# Edits to a minibinder against a putative restriction endonuclease domain

The site on this target, a putative restriction endonuclease domain-containing protein from Streptomycetaceae, poses a mixed chemical problem. An exposed strand edge offers backbone hydrogen bonds, while the surface around it combines hydrophobic side chains, acidic residues and a serine-bearing loop. A binder has to pair with the strand while suiting each of these neighbours.

Target sequence: MDKVWEDFEPPTGTVAQYLLGEIRVLANPVLLHDLIGRDIEHQLYQGPVEAWRERGIDLSPDGKPRPDVAFLDPERIDAEWRDVPASVLLGVAEVVSPSSAAMDYRDKTKAYARHKIAVYLIADPRDGTWTVMELVESADGPMYIAKTKGRFGDPIDLKLGGTPVQVETAAWHQYPEHS

Starting 94-residue minibinder: GKKLKIHVRAKSPDDFLITVNIEPLKEFLEENPQIKDLTELIPKVLRKIDEIDDFDDDDDDDDFDLVFDFDDDEFDDDDRDFLSNFHVVRKRKR

Backbone model:
């Protein structure tokens, strides 16, 4: 990991990621964005799968991105981790921001697939939709396919490490300036 | 001269993504010691983004890619001129 990245302290009001040879600095999302991740965390609280917000995950050598939500096996959690190892991730969720959607989505999709993260939930408040991506093997290596899609209001059925988990989305709202 | 391209996608000064490749960045910092590190550089980029006054919020299809190019052959050691070395390169909407 390059020292330029390791010594970087992002300005207040921003978050930073290093992924695939690129440093990315993003504005902190609006509260509506954060509420979705918080809602997922609350719904899974004390359930069979843990949902952790804003944790760095170790995708070395590709980087250490910070997904909005990491889904973890509670029996494999080590409380001393700074970054969560990719091998214990059951899935991740990302909430789309308007300015970064296409680039961030494609790069993260590549990195997550390469590191064999089985489930990738994408929540898109721009149009009030969600997509569950599942990892499959292909001739070109692991890749994601869209297994299910729905709108905010429709429940999401996930299979996380073989454990069925349902996420309600009735409390999720679109960004107010869609058109 | 050598350029450092900092890709900026932004809908407003409060809604942005800044992307820079780490290898060209390392070369730039080595050749431009007046910029100590990335921690010093990024706030300057943010100030340049704040100066952009033509974010069009009436046109949702008009997401601009703003590319900051600056030429280190033209870079003045005067810190107050640093932002003037950012060239905004607007990309056409696809």
């Amino acid at each position: 990991m390059d020292k330029v990245w390791e010594d970087f302290e992002p300005p207040t009001g921003t978050v930073a990621q290093y992924l695939l040879g690129e440093i990315r600095v993003l504005a902190n999302p609006v509260l509506l964005h954060d509420l979705i991740g918080r809602d997922i965390e609350h719904q899974l609280y004390q359930g069979p799968v843990e949902a952790w917000r804003e944790r760095g995950i170790d995708l070395s050598p590709d980087g250490k991105p910070r997904p909005d939500v990491a889904f973890l096996d509670p029996e494999r959690i080590d409380a001393e981790w700074r970054d969560v190892p990719a091998s214990v991730l059951l899935g991740v969720a990302e909430v789309v921001s308007p300015s970064s959607a296409a680039m961030d989505y494609r790069d993260k999709t590549k990195a997550y697939a390469r590191h064999k993260i089985a489930v990738y939930l994408i929540a898109d408040p721009r149009d009030g939709t969600w997509t569950v991506m599942e990892l499959v093997e292909s001739a070109d290596g692991p890749m994601y396919i869209a297994k299910t899609k729905g709108r905010f209001g429709d429940p999401i059925d996930l299979k996380l490490g073989g454990t069925p988990v349902q996420v309600e989305t009735a409390a999720w709202h679109q960004y107010p300036e869609h058109s | 001269g050598k350029k450092l391209k900092i890709h900026v996608r932004a809908k407003s000064p409060d809604d942005f993504l800044i992307t820079v490749n780490i290898e060209p960045l390392k070369e730039f910092l080595e050749e431009n010691p007046q910029i100590k590190d990335l921690t010093e550089l990024i706030p300057k980029v943010l100030r340049k983004i704040d100066e952009i006054d033509d974010f069009d919020d009436d046109d949702d299809d008009d997401d601009f890619d703003l590319v900051f190019d600056f030429d280190d052959d033209e870079f003045d050691d005067d810190d107050r001129d640093f932002l003037s070395n950012f060239h905004v390169v607007r990309k056409r909407k696809r």

All structures and binding outcomes here come from computation, not measurement.

In the starting design, the binder's second strand pairs with the target backbone at Ile23, Val25 and Ala27. Its first helix lies against target Asp2 and Val4, and its second covers target Phe8 and Pro11. Each trial edits the running best and is compared with it. Edited residues always belong to the binder.

## Trial 1: methionine in place of Leu38, glutamate in place of Asp60

The predicted effect is neutral. In the second helix, Leu38 rests against target Val4, Phe8 and Ile23, and methionine keeps this hydrophobic contact except at Val4. Loop position 60 makes no lasting target contact with either acid. Binder Phe16 also loses a backbone hydrogen bond to target Ser99. The starting design remains the running best.

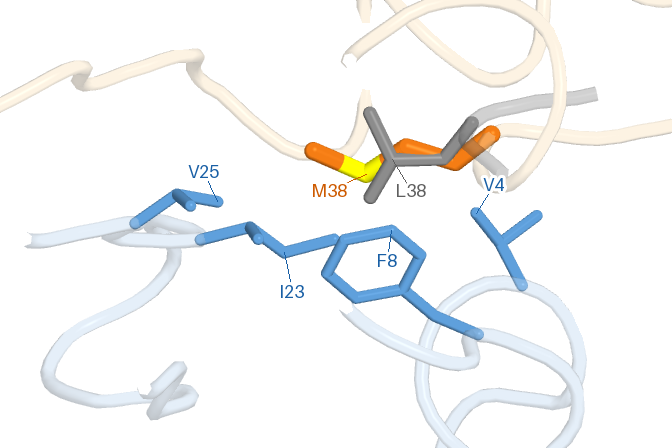
Methionine (orange) in place of Leu38 (gray), with target Val4, Phe8, Ile23 and Val25 (blue). In every panel, a dashed line is a polar contact in that particular model; the discussion ignores those that don't recur across predictions.

## Trial 2: methionine in place of Leu17, proline in place of Asn21

This variant is a better predicted binder and becomes the running best. On the pairing strand, Leu17 contacts target Leu26, Ser100 and Met103. Methionine retains these and adds target Arg24 and Ser99, plausibly because its unbranched, flexible chain reaches farther. At the strand's end, proline only grazes target Gly21 and Glu22, as asparagine does, although its ring could stiffen the backbone. The trial does not separate these contributions.

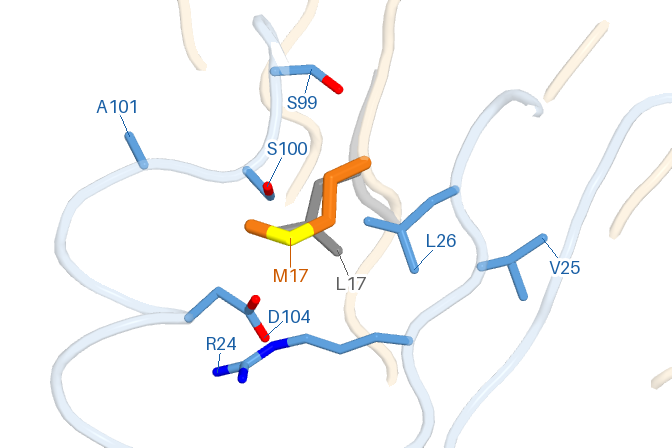
Methionine in place of Leu17, with target Arg24, Leu26, Ser99 and Ser100.

## Trial 3: histidine in place of Pro21, glutamine in place of Lys26

Predicted affinity is about unchanged, and neither edit is kept. Histidine lies more fully against target Glu22 than proline does. In the first helix, glutamine keeps the contact with target Val4 but gives up the lysine's salt bridge to target Asp2. Binder Glu23 is also no longer close to that aspartate, so reduced repulsion may offset the lost attraction.

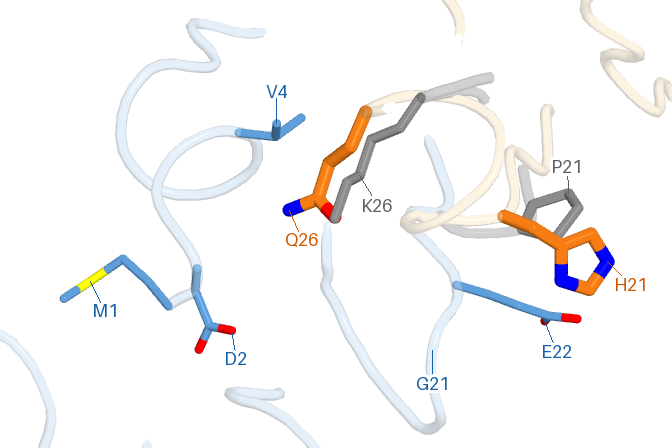
Histidine in place of Pro21 and glutamine in place of Lys26, with target Asp2, Val4, Gly21 and Glu22.

## Trial 4: lysine in place of Arg9, proline in place of Asp61

Predicted affinity increases, and both edits join the running best. In the first strand, Arg9 only brushes target Ser99 and Ala101, whereas lysine settles against Ser99. Proline meets the same serine from a loop position where aspartate has no persistent contact. A backbone hydrogen bond to Ser99 also forms from binder Asp15 as the one from binder Phe16 disappears. A closer fit around this target loop may explain the gain, but neither edit can be credited alone.

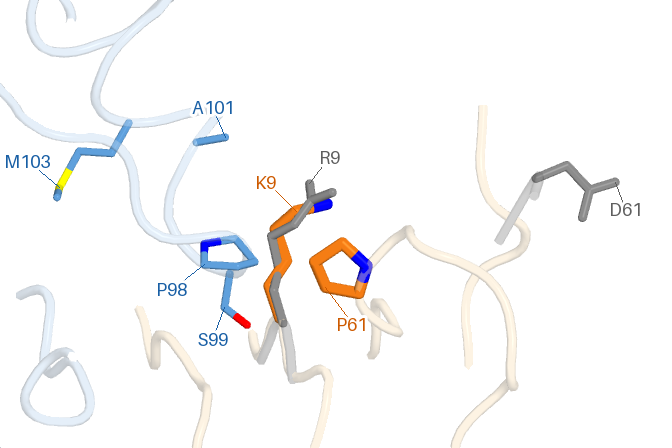
Lysine in place of Arg9 and proline in place of Asp61, with target Pro98, Ser99 and Ala101.

## Trial 5: valine in place of Ile22, lysine in place of Arg47

These edits are predicted to be neutral and are not retained. At the start of the first helix, Ile22 contacts target Asp2, Tyr18, Gly21 and Ile23 and forms a backbone hydrogen bond with Gly21. Valine, similarly branched but smaller, preserves all of this and also meets target Glu22. Position 47, in the second helix, has no lasting target contact with either side chain.

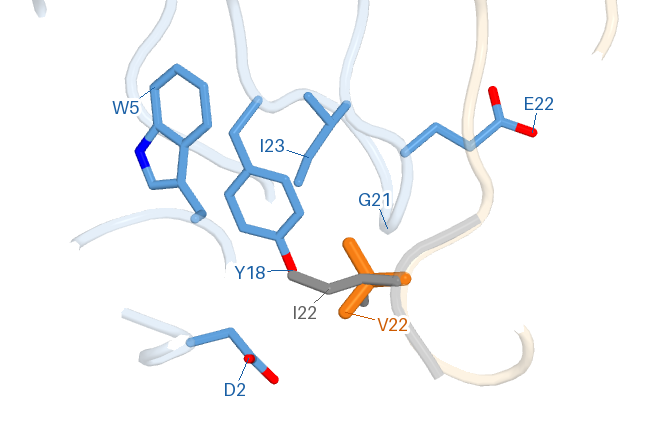
Valine in place of Ile22, with target Asp2, Tyr18, Gly21, Glu22 and Ile23.

## Trial 6: valine in place of Ile22, arginine in place of Glu51

The variant is expected to bind about as well as the running best, which stands. Valine reproduces its contacts from the previous trial. The charge reversal falls at a second-helix position that engages the target neither before nor after, which probably explains why it is tolerated.

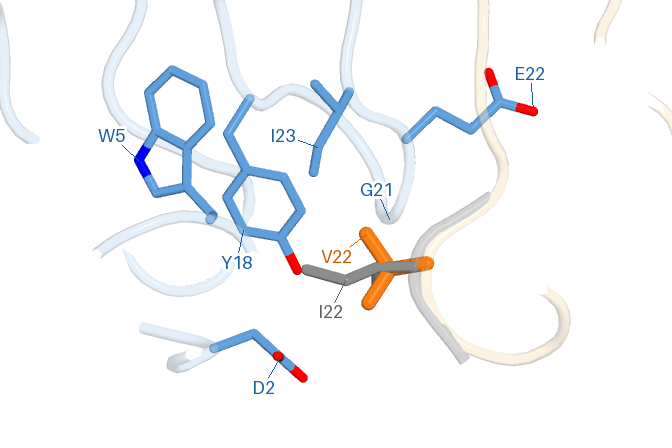
Valine in place of Ile22, beside target Tyr18, Gly21 and Ile23.

## Trial 7: glutamate in place of Asp57, serine in place of Asp76

The pair leaves predicted affinity essentially level and is set aside. Both loop aspartates lack persistent target contacts. The longer glutamate just reaches target Ser179, apparently too lightly to matter, while serine removes a charge without gaining a partner.

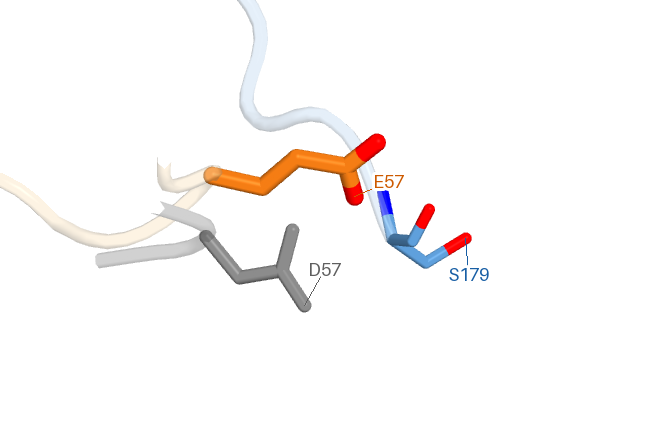
Glutamate in place of Asp57, with target Ser179.

## Trial 8: serine in place of Thr19, glutamate in place of Asp57

No clear change in binding is predicted, so the running best stays. On the pairing strand, Thr19 lies against target Glu22 and Arg24. Serine, lacking the methyl group, only skims these residues and target Ile23, and binder Met17 loses its contact with Arg24. Packing on that arginine therefore seems dispensable. Glu57 finds no lasting partner this time.

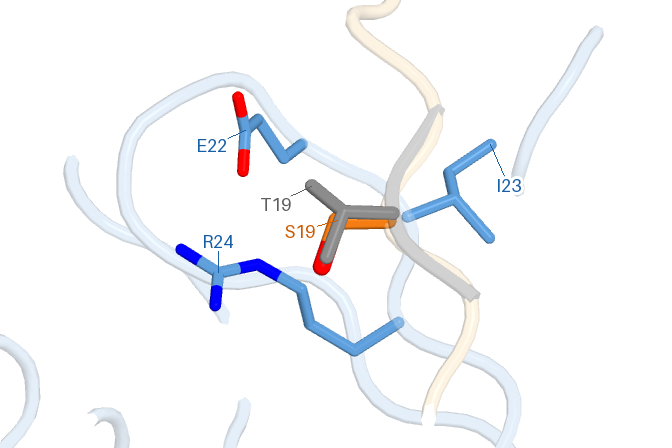
Serine in place of Thr19, with target Glu22, Ile23 and Arg24.

## Trial 9: leucine in place of Phe16, asparagine in place of Pro21

This variant is a far poorer predicted binder and is discarded. From the pairing strand, Phe16 covers target Thr14, Leu26 and Ala27. Leucine keeps the backbone hydrogen bond with Ala27 but none of the packing, and asparagine touches the target as lightly as proline. Binder Lys11, Asp15 and Pro61 also lose interactions with target Pro98 and Ser99, although binder Leu29 and Leu38 gain contact with target Val4.

The broad aromatic ring may seat this end of the binder in a way that leucine cannot. A contribution from position 21 is not excluded.

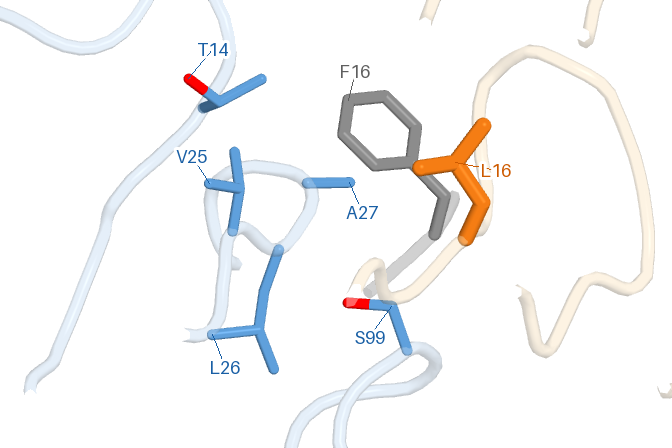
Leucine in place of Phe16, with target Thr14, Leu26, Ala27 and Ser99.

## Trial 10: valine in place of Leu25, lysine in place of Pro43

The predicted effect is negligible, and the edits are dropped. In the first helix, the shorter valine nearly loses the leucine's contact with target Val4, while binder Leu38 picks up that residue, perhaps compensating. In the second helix, lysine lies against target Pro11 as proline does, presumably through its aliphatic stem.

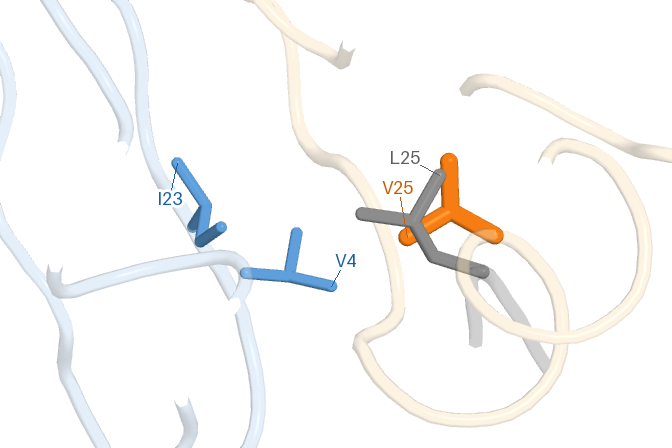
Valine in place of Leu25, with target Val4 and Ile23.

## Trial 11: valine in place of Ile22, glutamate in place of Asp57

This combination is a comparable predicted binder and does not replace the running best. Valine again keeps the isoleucine's contacts and backbone hydrogen bond while adding target Glu22. Neither acid at position 57 holds a target contact, consistent with a peripheral role for this part of the loop.

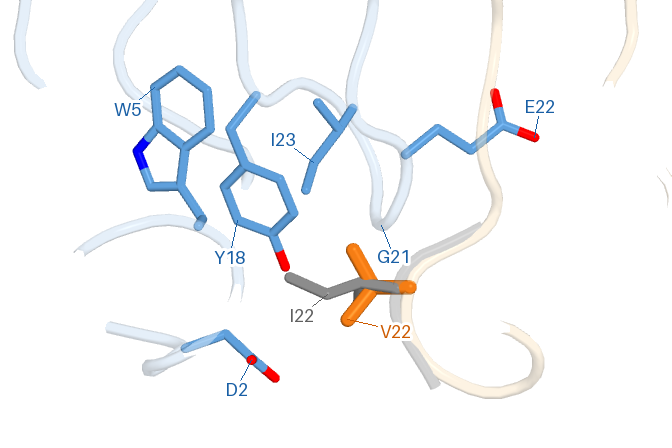
Valine in place of Ile22, near target Tyr18, Gly21 and Glu22.

## Trial 12: arginine in place of Phe16, tyrosine in place of Leu25

Predicted affinity decreases sharply, and the variant is discarded. No reliable bound arrangement emerges, so its contacts cannot be described. Arginine would put a charge where the phenyl ring covers target Thr14, Leu26 and Ala27, and tyrosine would add bulk beside target Val4. Either could be disruptive, although the large loss shared with trial 9 points toward Phe16.

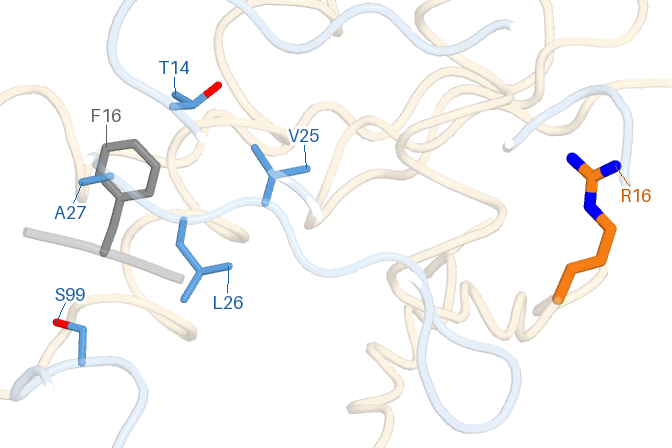
Arginine in place of Phe16, laid onto the earlier design's pose, with target Thr14, Leu26 and Ala27.

## Trial 13: valine in place of Ile22, leucine in place of Ile49

The edits are predicted to be neutral, leaving the running best in place. Valine shows the same contacts as in its earlier trials, and position 49 in the second helix has no stable target partner with either isomer. Binder Pro43 loses contact with target Pro11 at no evident cost.

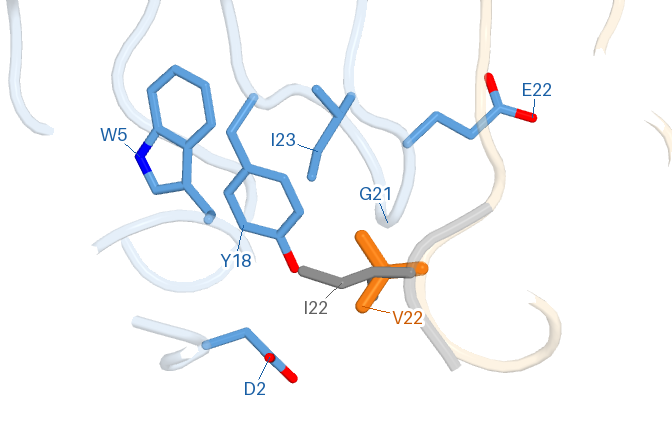
Valine in place of Ile22, with target Asp2, Tyr18 and Ile23.

## Trial 14: leucine in place of Met17, aspartate in place of Pro21

The variant is expected to be a weaker binder and is not kept. Leucine contacts target Leu26, Ser99 and Ser100 but lacks the methionine's reach to target Arg24 and Met103. Aspartate brings a negative charge close to target Glu22, which proline only grazes. Binder Asp15 also loses its backbone hydrogen bond to target Ser99, and binder Pro61 its contact there. Reduced packing and charge repulsion are both plausible causes.

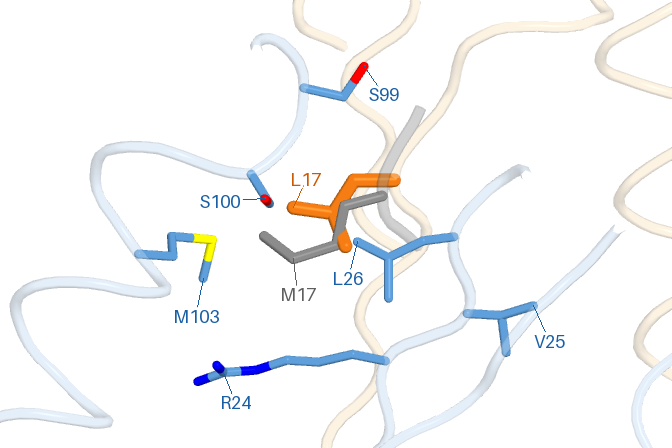
Leucine in place of Met17, with target Arg24, Leu26, Ser100 and Met103.

## Trial 15: arginine in place of Lys11, methionine in place of Leu25

Predicted affinity holds roughly steady, and neither edit is carried forward. In the first strand, arginine preserves the lysine's contact with target Pro98 and extends to target His178. Methionine touches target Val4 only lightly, and binder Leu38 again takes up that contact. Long basic side chains thus look interchangeable at position 11.

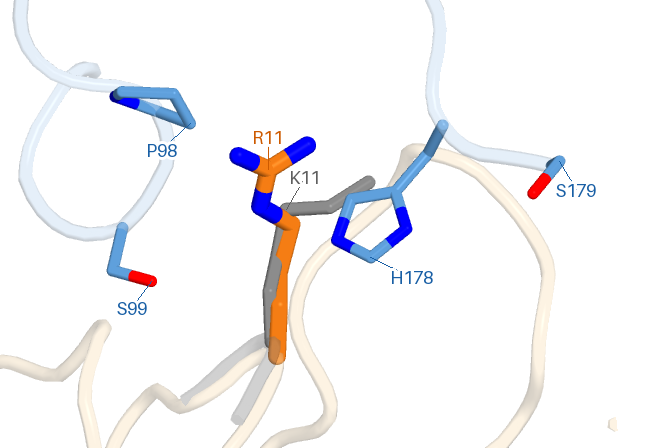
Arginine in place of Lys11, with target Pro98 and His178.

## Trial 16: leucine in place of Ile22, lysine in place of Pro43

The variant is expected to be neither stronger nor weaker, so the running best stands. Leucine trades packing on target Gly21 and Ile23 for target Val4, while keeping target Asp2, Tyr18 and the backbone bond to Gly21. Lysine again maintains contact with target Pro11. This patch appears to accept several aliphatic shapes.

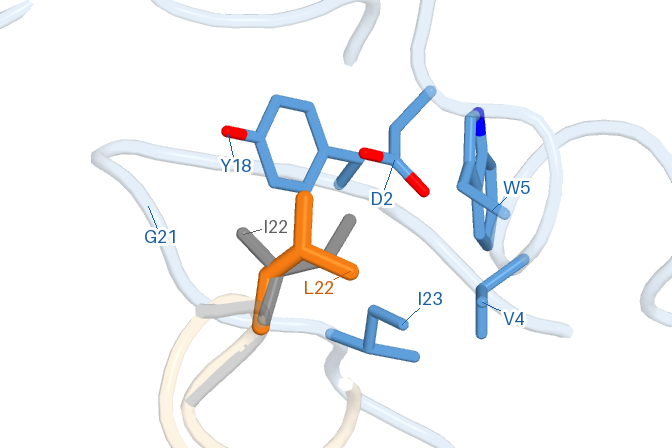
Leucine in place of Ile22, with target Asp2, Val4, Tyr18, Gly21 and Ile23.

## Trial 17: serine in place of Lys11, tyrosine in place of Ile42

The predicted effect is negative, and the edits are not adopted. The short serine loses the lysine's contact with target Pro98. In the second helix, tyrosine meets the same target Phe8, Pro11 and Val25 as isoleucine, and binder Phe16 regains its backbone hydrogen bond to target Ser99. Losing Pro98 is the visible deficit, but a bulky, hydroxyl-bearing ring may also fit the hydrophobic patch less well.

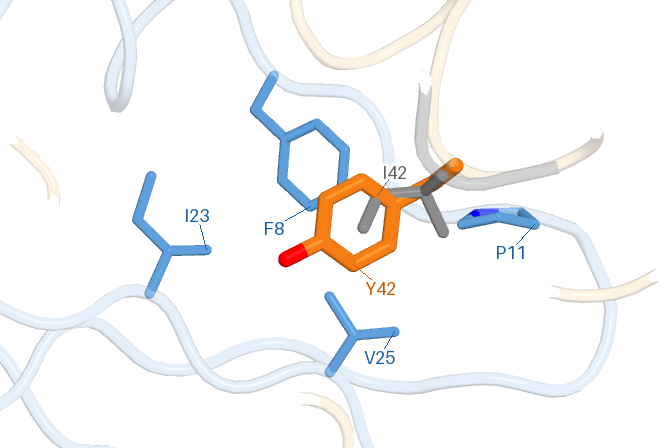
Tyrosine in place of Ile42, with target Phe8, Pro11, Ile23 and Val25.

## The resulting design

The overall best comes from trial 4 and carries Lys9, Met17, Pro21 and Pro61. It is a far better predicted binder than the starting design, and its interface is modelled with confidence.

Final sequence: GKKLKIHVKAKSPDDFMITVPIEPLKEFLEENPQIKDLTELIPKVLRKIDEIDDFDDDDDPDDFDLVFDFDDDEFDDDDRDFLSNFHVVRKRKR

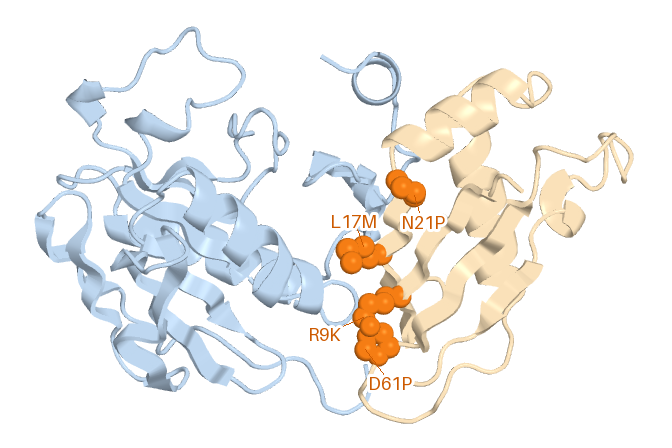
The whole final complex, with the target in pale blue, the binder in pale orange and the side chains that differ from the start as orange spheres.

## What the predictions favor

The favored design pairs binder residues 16, 18, 20 and 22 with the target backbone from Ala27 to Gly21. Phenylalanine at 16 appears especially important, since both variants lacking it fall steeply in predicted affinity, although each carries another edit. The predictions also favor flexible methionine at 17 together with proline at 21, and lysine at 9 together with proline at 61. Along with binder Asp15 and a long basic side chain at 11, Lys9, Met17 and Pro61 engage the target's Pro98 to Ser100 loop.

On the helices, aliphatic side chains at binder positions 22, 25, 38, 42 and 46 cover the target's hydrophobic surface, with room for variation at 22, 25 and 38. Conservative changes and charge changes away from the interface bring no predicted gain.

On the evidence of paired edits, the choices to avoid are replacing the ring at 16, placing an acid at 21 beside target Glu22 while returning 17 to leucine, and shortening the side chain at 11 while enlarging the one at 42.